# Mutating a minibinder against a Bacteroidota four helix bundle protein

The target was a four helix bundle protein from Bacteroidota.

Target sequence: MAYYDFTEMPVWQLGNEVVKEVYALTAKLPRTEDYALRGQTREAAVSITGNIAEGFGRAHQKDKINFYIYARGSSFEVRSHLLAGVTVAYYSEEEIASVNSKCLQVAEELNKIIKGLSQISKPKP

Starting binder sequence: SLSPEDQELVLELDRRAAARNREYKRHAEELSDEEKEAIDDDIGEALRLYRRIMENPGDEEARAAARALLRRR

Here is the predicted structure of the unmutated complex.
């Protein structure tokens, strides 16, 4: 199934839900975290959707794969920051459960897209 | 809640997957298609074990599989 815009991609939509939940979750953090846990978690979340959109817009298959790999990496960063927040008692495991699960799903879907693109010969217009 | 053992394992699985993803990003021009596929498979297995531990705390088979994956270089 071909998409006309990145906003139609289920993986982008799921990443956008991660952004919403990250912003809600991190809003309660103290201002001392503005440029640490809060800022870094938010940057990683926005990078998920930004890199998916960039990959969608690239013509070359290798470029698409690179940006989808960047997005996959950003999903790992979000989960790492969420777990750090649990470790230092900013969040409970229950509070991160939804966003953590969505990050895992984003990474799994990106893995499928990357593998599928890797198995296709050169794309033709 | 995850036990301290399970928390450590999921963190290490995440670090492994992130490290493998960075390797792909840094060396994309030098890596063969086979090496790229191996990296993606390693990431996929790490993600599956992460999910299994999160969904089944205390699962000894998942713990053993995670430790085996993490011992690979």
């Amino acid at each position: 199934m071909a998409y006309y815009d990145f906003t139609e991609m289920p993986v982008w939509q799921l990443g956008n839900e991660v952004v919403k939940e990250v912003y809600a979750l991190t809003a309660k953090l103290p201002r001392t975290e503005d440029y640490a846990l809060r800022g870094q978690t938010r940057e990683a979340a926005v990078s998920i959707t930004g890199n998916i959109a960039e990959g969608f817009g690239r013509a070359h298959q290798k470029d698409k794969i690179n940006f989808y790999i960047y997005a996959r990496g950003s999903s790992f960063e979000v989960r790492s920051h969420l777990l750090a927040g649990v470790t230092v008692a900013y969040y409970s495991e229950e509070e991160i459960a939804s966003v953590n699960s969505k990050c895992l799903q984003v990474a799994e879907e990106l893995n499928k897209i990357i593998k599928g693109l890797s198995q296709i010969s050169k794309p033709k217009p | 809640s995850l036990s301290p053992e399970d928390q450590e394992l999921v963190l290490e699985l995440d670090r492994r997957a992130a490290a493998r993803n960075r390797e792909y990003k840094r060396h994309a021009e030098e890596l063969s298609d086979e090496e790229k596929e191996a990296i993606d498979d390693d990431i996929g297995e790490a993600l599956r074990l992460y999910r299994r531990i999160m969904e089944n705390p205390g699962d000894e088979e998942a713990r053993a599989a995670a430790r085996a994956l993490l011992r690979r270089r």

All structures and outcomes described here were computed by modelling each complex and assessing its interface, and none was measured.

## Round 1: Y24L and D40N

Introducing Y24L in helix 1 and D40N in helix 2 of the starting binder was predicted to improve binding greatly. Y24 had packed against target I65 and I69, whereas the smaller leucine kept only I69. N40 replaced a salt bridge to target R72 with hydrogen bonds to R72 and N111, including the N111 backbone, and rested against target I114. Binder G44 also gained a backbone hydrogen bond to target N111.

Unlike aspartate, asparagine can donate as well as accept hydrogen bonds, which may have suited this polar site, although neither mutation was tested alone. This variant became the template for further mutations.

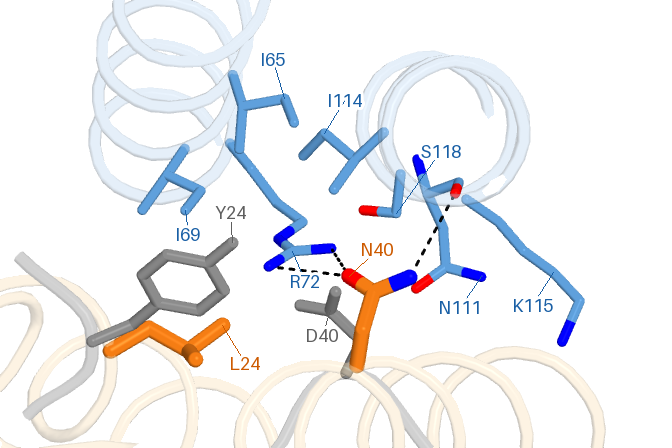
D40N and Y24L near target I65, I69, R72, N111 and I114, with old side chains in gray, new ones in orange and target residues in blue. Throughout, dashed lines are the polar contacts of just the one model drawn; a bond that most other predictions lack is treated as absent in the text.

## Round 2: S1M and N21Q

With S1M in the N-terminal loop and N21Q in helix 1, predicted affinity was far lower than the template's. S1 had only grazed target E93, but N21 had hydrogen-bonded to target R72 and the I69 backbone while lying against F76. The variant could not be placed reliably on the target. Glutamine's extra methylene may have pushed the amide out of register with its partners.

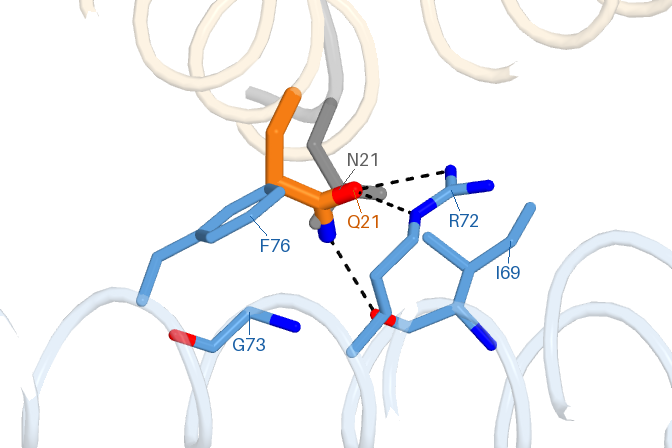
N21Q beside target I69, R72, G73 and F76.

## Round 3: N21S and E37Q

Pairing N21S with E37Q in helix 2 was predicted to impair binding severely. Serine still touched target F76 but lost the hydrogen bonds of N21, probably for lack of reach. E37 had formed a hydrogen bond to target Q119 and a salt bridge to K122; neutral Q37 instead lay against target K115 and hydrogen-bonded to S118. Binder K25, L47 and Y50 also lost some packing, and the template was kept.

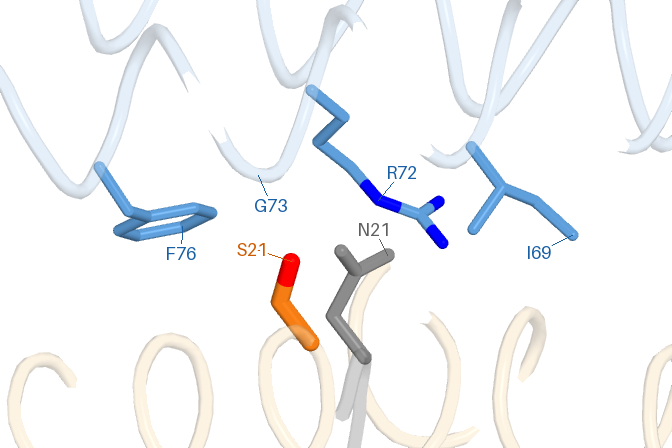
N21S with target I69, R72, G73 and F76.

## Round 4: E37F and R51A

The helix 2 mutations E37F and R51A sharply lowered predicted affinity. In the template, R51 had packed against target L104 and E108 and formed a salt bridge with the latter. No dependable model of the new complex emerged, but neither replacement carries a charge, so losing the pairings with target K122 and E108 was a plausible cause.

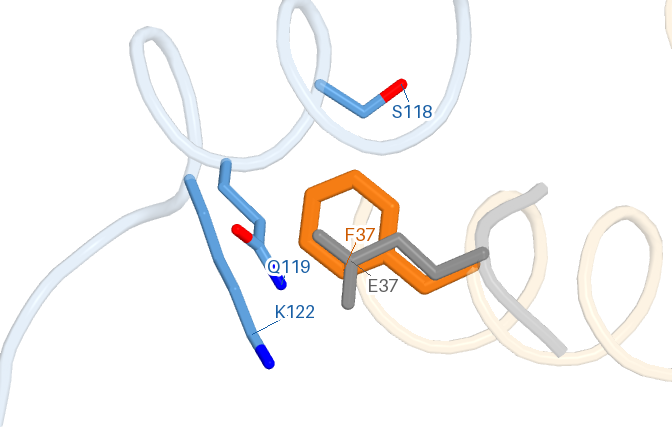
E37F near target S118, Q119 and K122.

## Round 5: K25H and L47F

Modelled binding was much weaker with K25H in helix 1 and L47F in helix 2. K25 had lain along target I69 and Y70, and L47 had sat among target F76, L104, A107 and E108. The variant's position was uncertain. A rigid phenyl ring may have crowded the leucine site, or histidine may have failed to reproduce the packing of lysine's long chain.

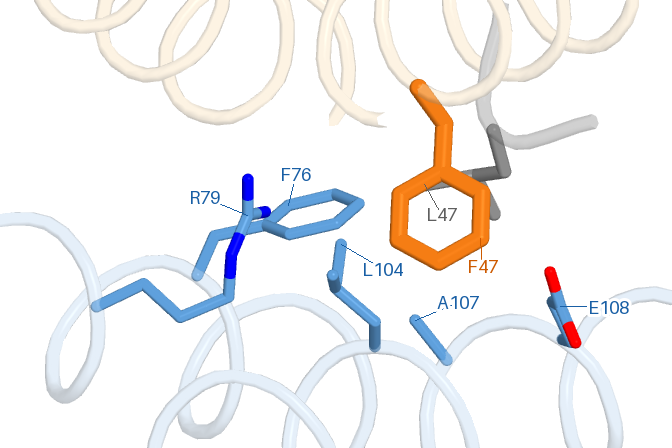
L47F among target F76, R79, L104, A107 and E108.

## Round 6: A18L and R51T

A18L in helix 1, combined with R51T, gave a large drop in predicted affinity. A18 had touched target F76, where leucine might have been too bulky, while short, neutral threonine could not replace the salt bridge to target E108. Without a reliable bound structure, both explanations remained tentative.

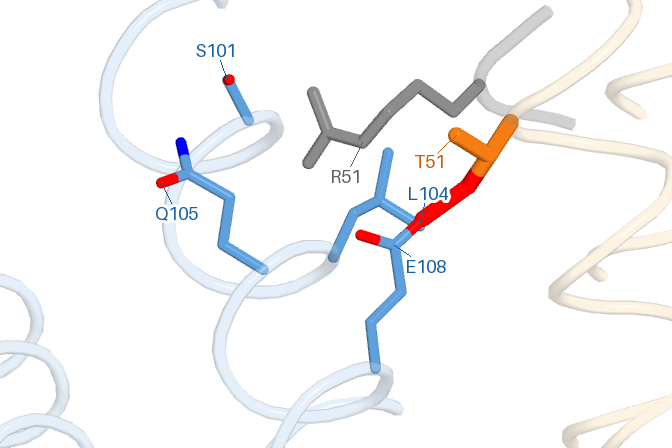
R51T beside target S101, L104, Q105 and E108.

## Round 7: L11R and D59S

L11R in helix 1 and D59S in a loop left predicted affinity essentially unchanged. L11 had only brushed target L83, and neither R11 nor either residue at binder position 59 made persistent contact. Both positions appeared peripheral, and the mutations were not carried forward.

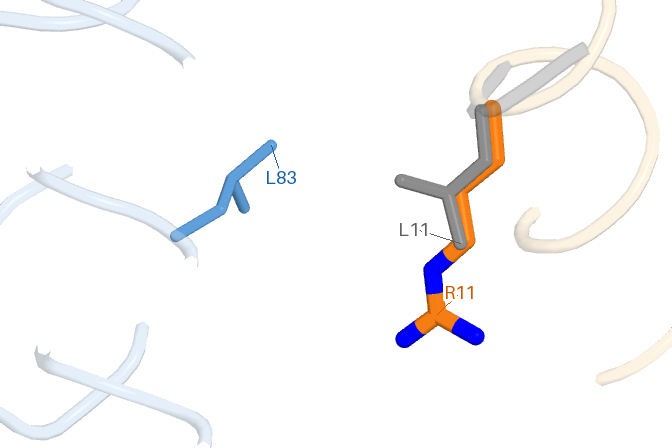
L11R near target L83.

## Round 8: D14K and G44Y

Together, D14K in helix 1 and G44Y in helix 2 were predicted to impair binding markedly. D14 had formed a salt bridge with target R79, which lysine would be expected to repel. G44 had come close enough to target N111 for a backbone hydrogen bond, probably leaving little room for tyrosine. Modelling found no convincing arrangement for this variant.

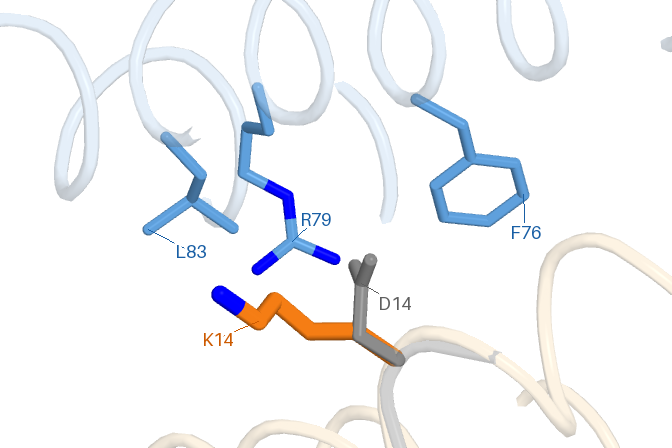
D14K, overlaid on the template's pose, with target F76, R79 and L83.

## Round 9: E37S and R51T

Predicted affinity fell steeply with E37S and R51T. Neither short side chain held a steady contact, so the salt bridges to target K122 and E108 disappeared. Binder G44 also lost its hydrogen bond to target N111, and binder L47 its packing against target L104. These sites seemed to need both reach and charge, although their separate contributions were unresolved.

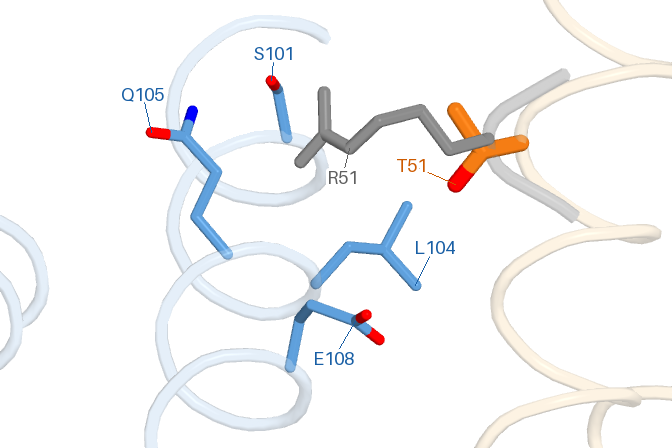
R51T with target S101, L104, Q105 and E108.

## Round 10: N21D and I43R

The variant carrying N21D and the helix 2 mutation I43R had far lower predicted affinity. Its binding mode could not be established. Aspartate lacks the amide donor that N21 presumably offered to the backbone of target I69. Binder I43 had packed against target R72, so arginine there may also have brought like charges together.

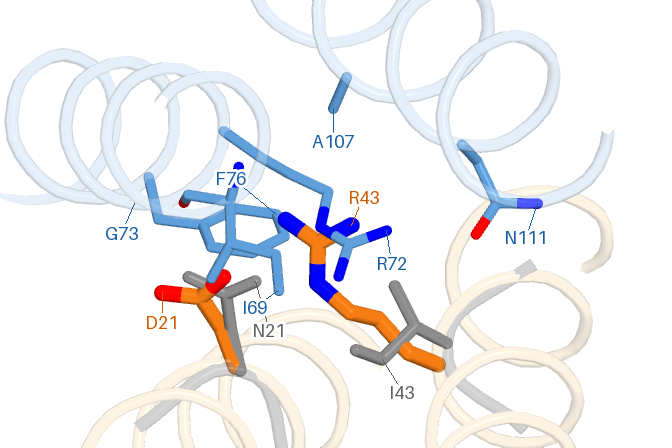
N21D and I43R, overlaid on the template's pose, near target I69, R72, F76 and N111.

## Round 11: E37W and D41S

E37W and D41S, both in helix 2, were predicted to impair binding. Tryptophan rested against target S118 but gave up the polar contacts with Q119 and K122, while serine lost the salt bridge from binder D41 to target K115. The hydrogen bond from binder N40 to the target N111 backbone also disappeared. The added packing apparently did not offset these losses.

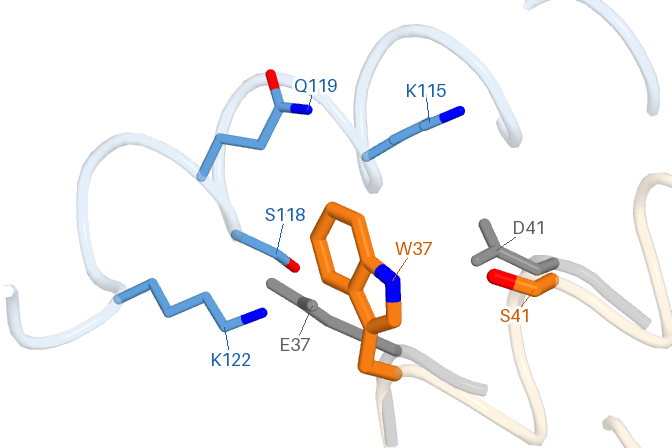
E37W and D41S near target K115, S118, Q119 and K122.

## Round 12: L11F and D14L

Combining L11F and D14L reduced predicted affinity substantially. F11 found no lasting contact, and L14 packed against target R79 in place of the salt bridge. Farther away, binder K25 lost contact with target I69, and backbone hydrogen bonds involving target N111 were lost. As in round 8, the result was consistent with target R79 favoring an acidic partner.

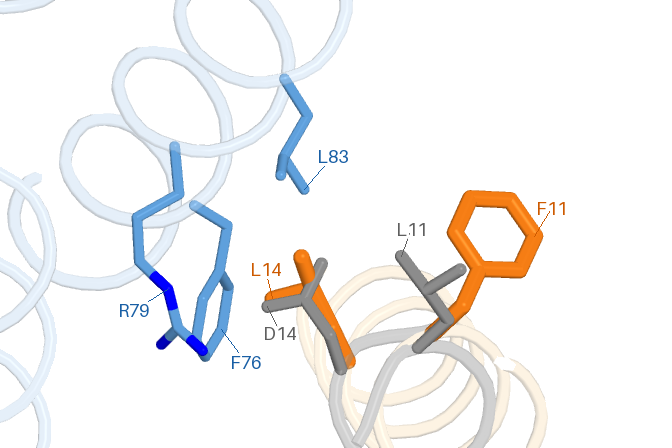
D14L and L11F with target F76, R79 and L83.

## Round 13: D6E and K36F

With D6E in helix 1 and K36F in helix 2, predicted affinity was higher. Binder position 6 made no stable contact before or after. K36 had made none either, but F36 packed against target I65, I69, I114 and S118. Covering this largely hydrophobic patch with an aromatic ring offered a plausible explanation, although K36F was not tested alone. Both mutations were carried into the new template.

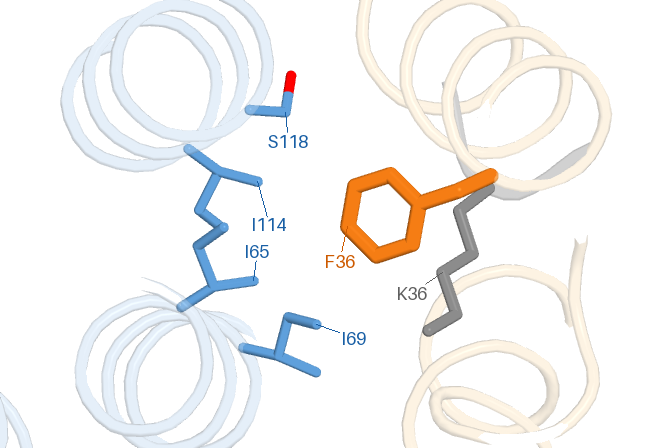
K36F among target I65, I69, I114 and S118.

## Round 14: E37Y and M54Y

Relative to the new template, E37Y and M54Y in helix 2 were predicted to impair binding strongly. Y37 exchanged the salt bridge to target K122 for packing against K115 and Q119. Y54 lay against target A97 and N100, where methionine had only skimmed N100. Binder E55 gained a hydrogen bond to target S101, but binder Y50 lost one to target R79. The missing charge at position 37 may again have outweighed the new contacts.

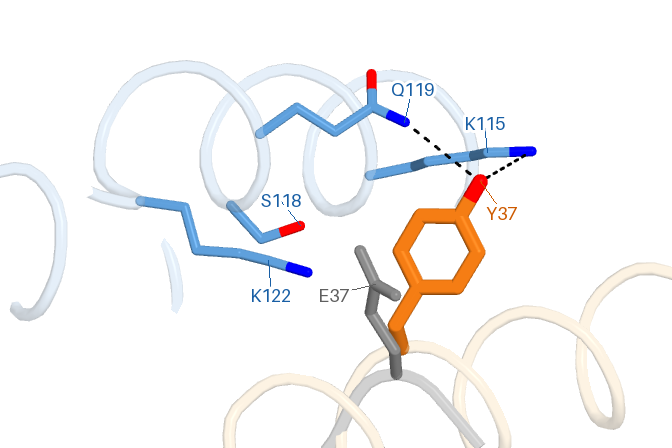
E37Y beside target K115, S118, Q119 and K122.

## Round 15: D14R and A18V

D14R with A18V gave much lower predicted affinity. R14 touched target L83 instead of pairing with R79, and V18 packed against target F76, which alanine had only lightly contacted in this template. Loss of the salt bridge fitted the other mutations at position 14, though a cost from the larger valine could not be excluded.

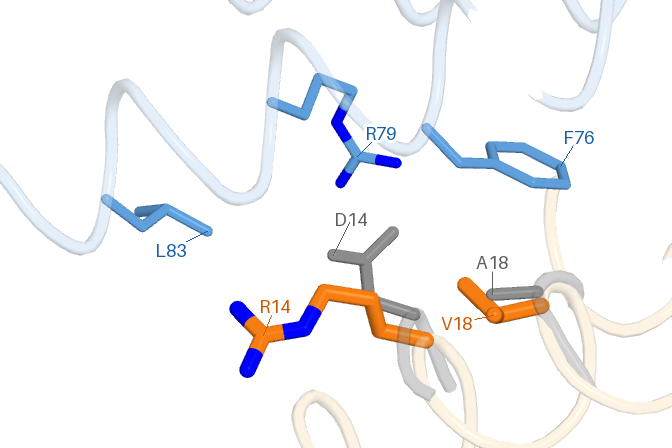
D14R and A18V near target F76, R79 and L83.

## Round 16: N21M and K25M

A large loss of predicted affinity followed N21M and K25M. The complex could not be modelled with confidence. Methionine might have imitated the packing of K25 against target I69 and Y70, but it could not supply the amide hydrogen bonds of N21. The template was retained.

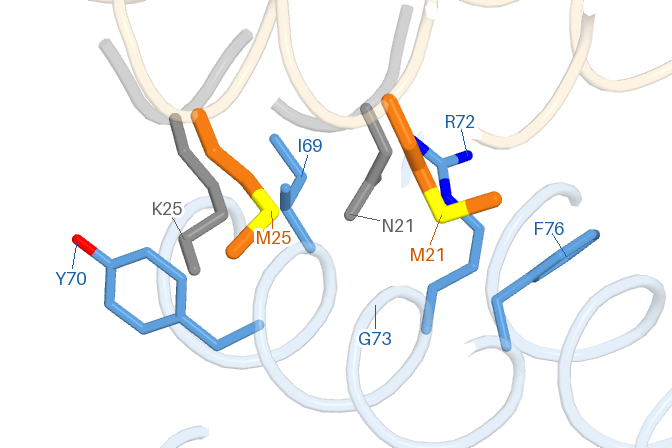
N21M and K25M with target I69, Y70, R72, G73 and F76.

## Final design and interface preferences

The best design was the round 13 variant, carrying D6E, Y24L, K36F and D40N. Its interface was confidently modelled, and its predicted affinity was far higher than that of the starting binder.

Final binder sequence: SLSPEEQELVLELDRRAAARNRELKRHAEELSDEEFEAINDDIGEALRLYRRIMENPGDEEARAAARALLRRR

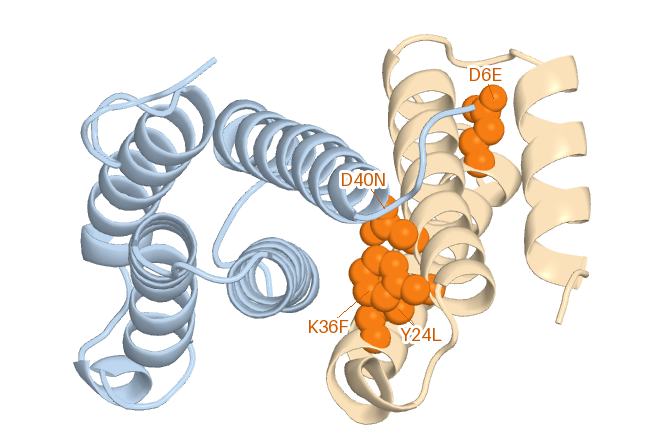
The final complex, with the target in pale blue, the binder in pale orange and side chains that differ from the start as orange spheres.

Because mutations came in pairs, preferences at single positions remained inferences. The predictions favored hydrophobic binder residues over the target's nonpolar surfaces: L24 against I69, aromatic F36 over I65, I69 and I114, and L47 between F76 and L104. They favored asparagine at binder positions 21 and 40 for hydrogen bonding around target R72. They also favored complementary charges, with binder D14, E37, D41 and R51 facing target R79, K122, K115 and E108, respectively. Binder A17, K25, I43 and Y50 supplied further packing, and Y50 hydrogen-bonded to target R79 and N100.

The predictions disfavored variants that removed or reversed those charges, even in exchange for new packing, that altered the length or chemistry of binder N21, or that added bulk at binder A18, G44 or L47.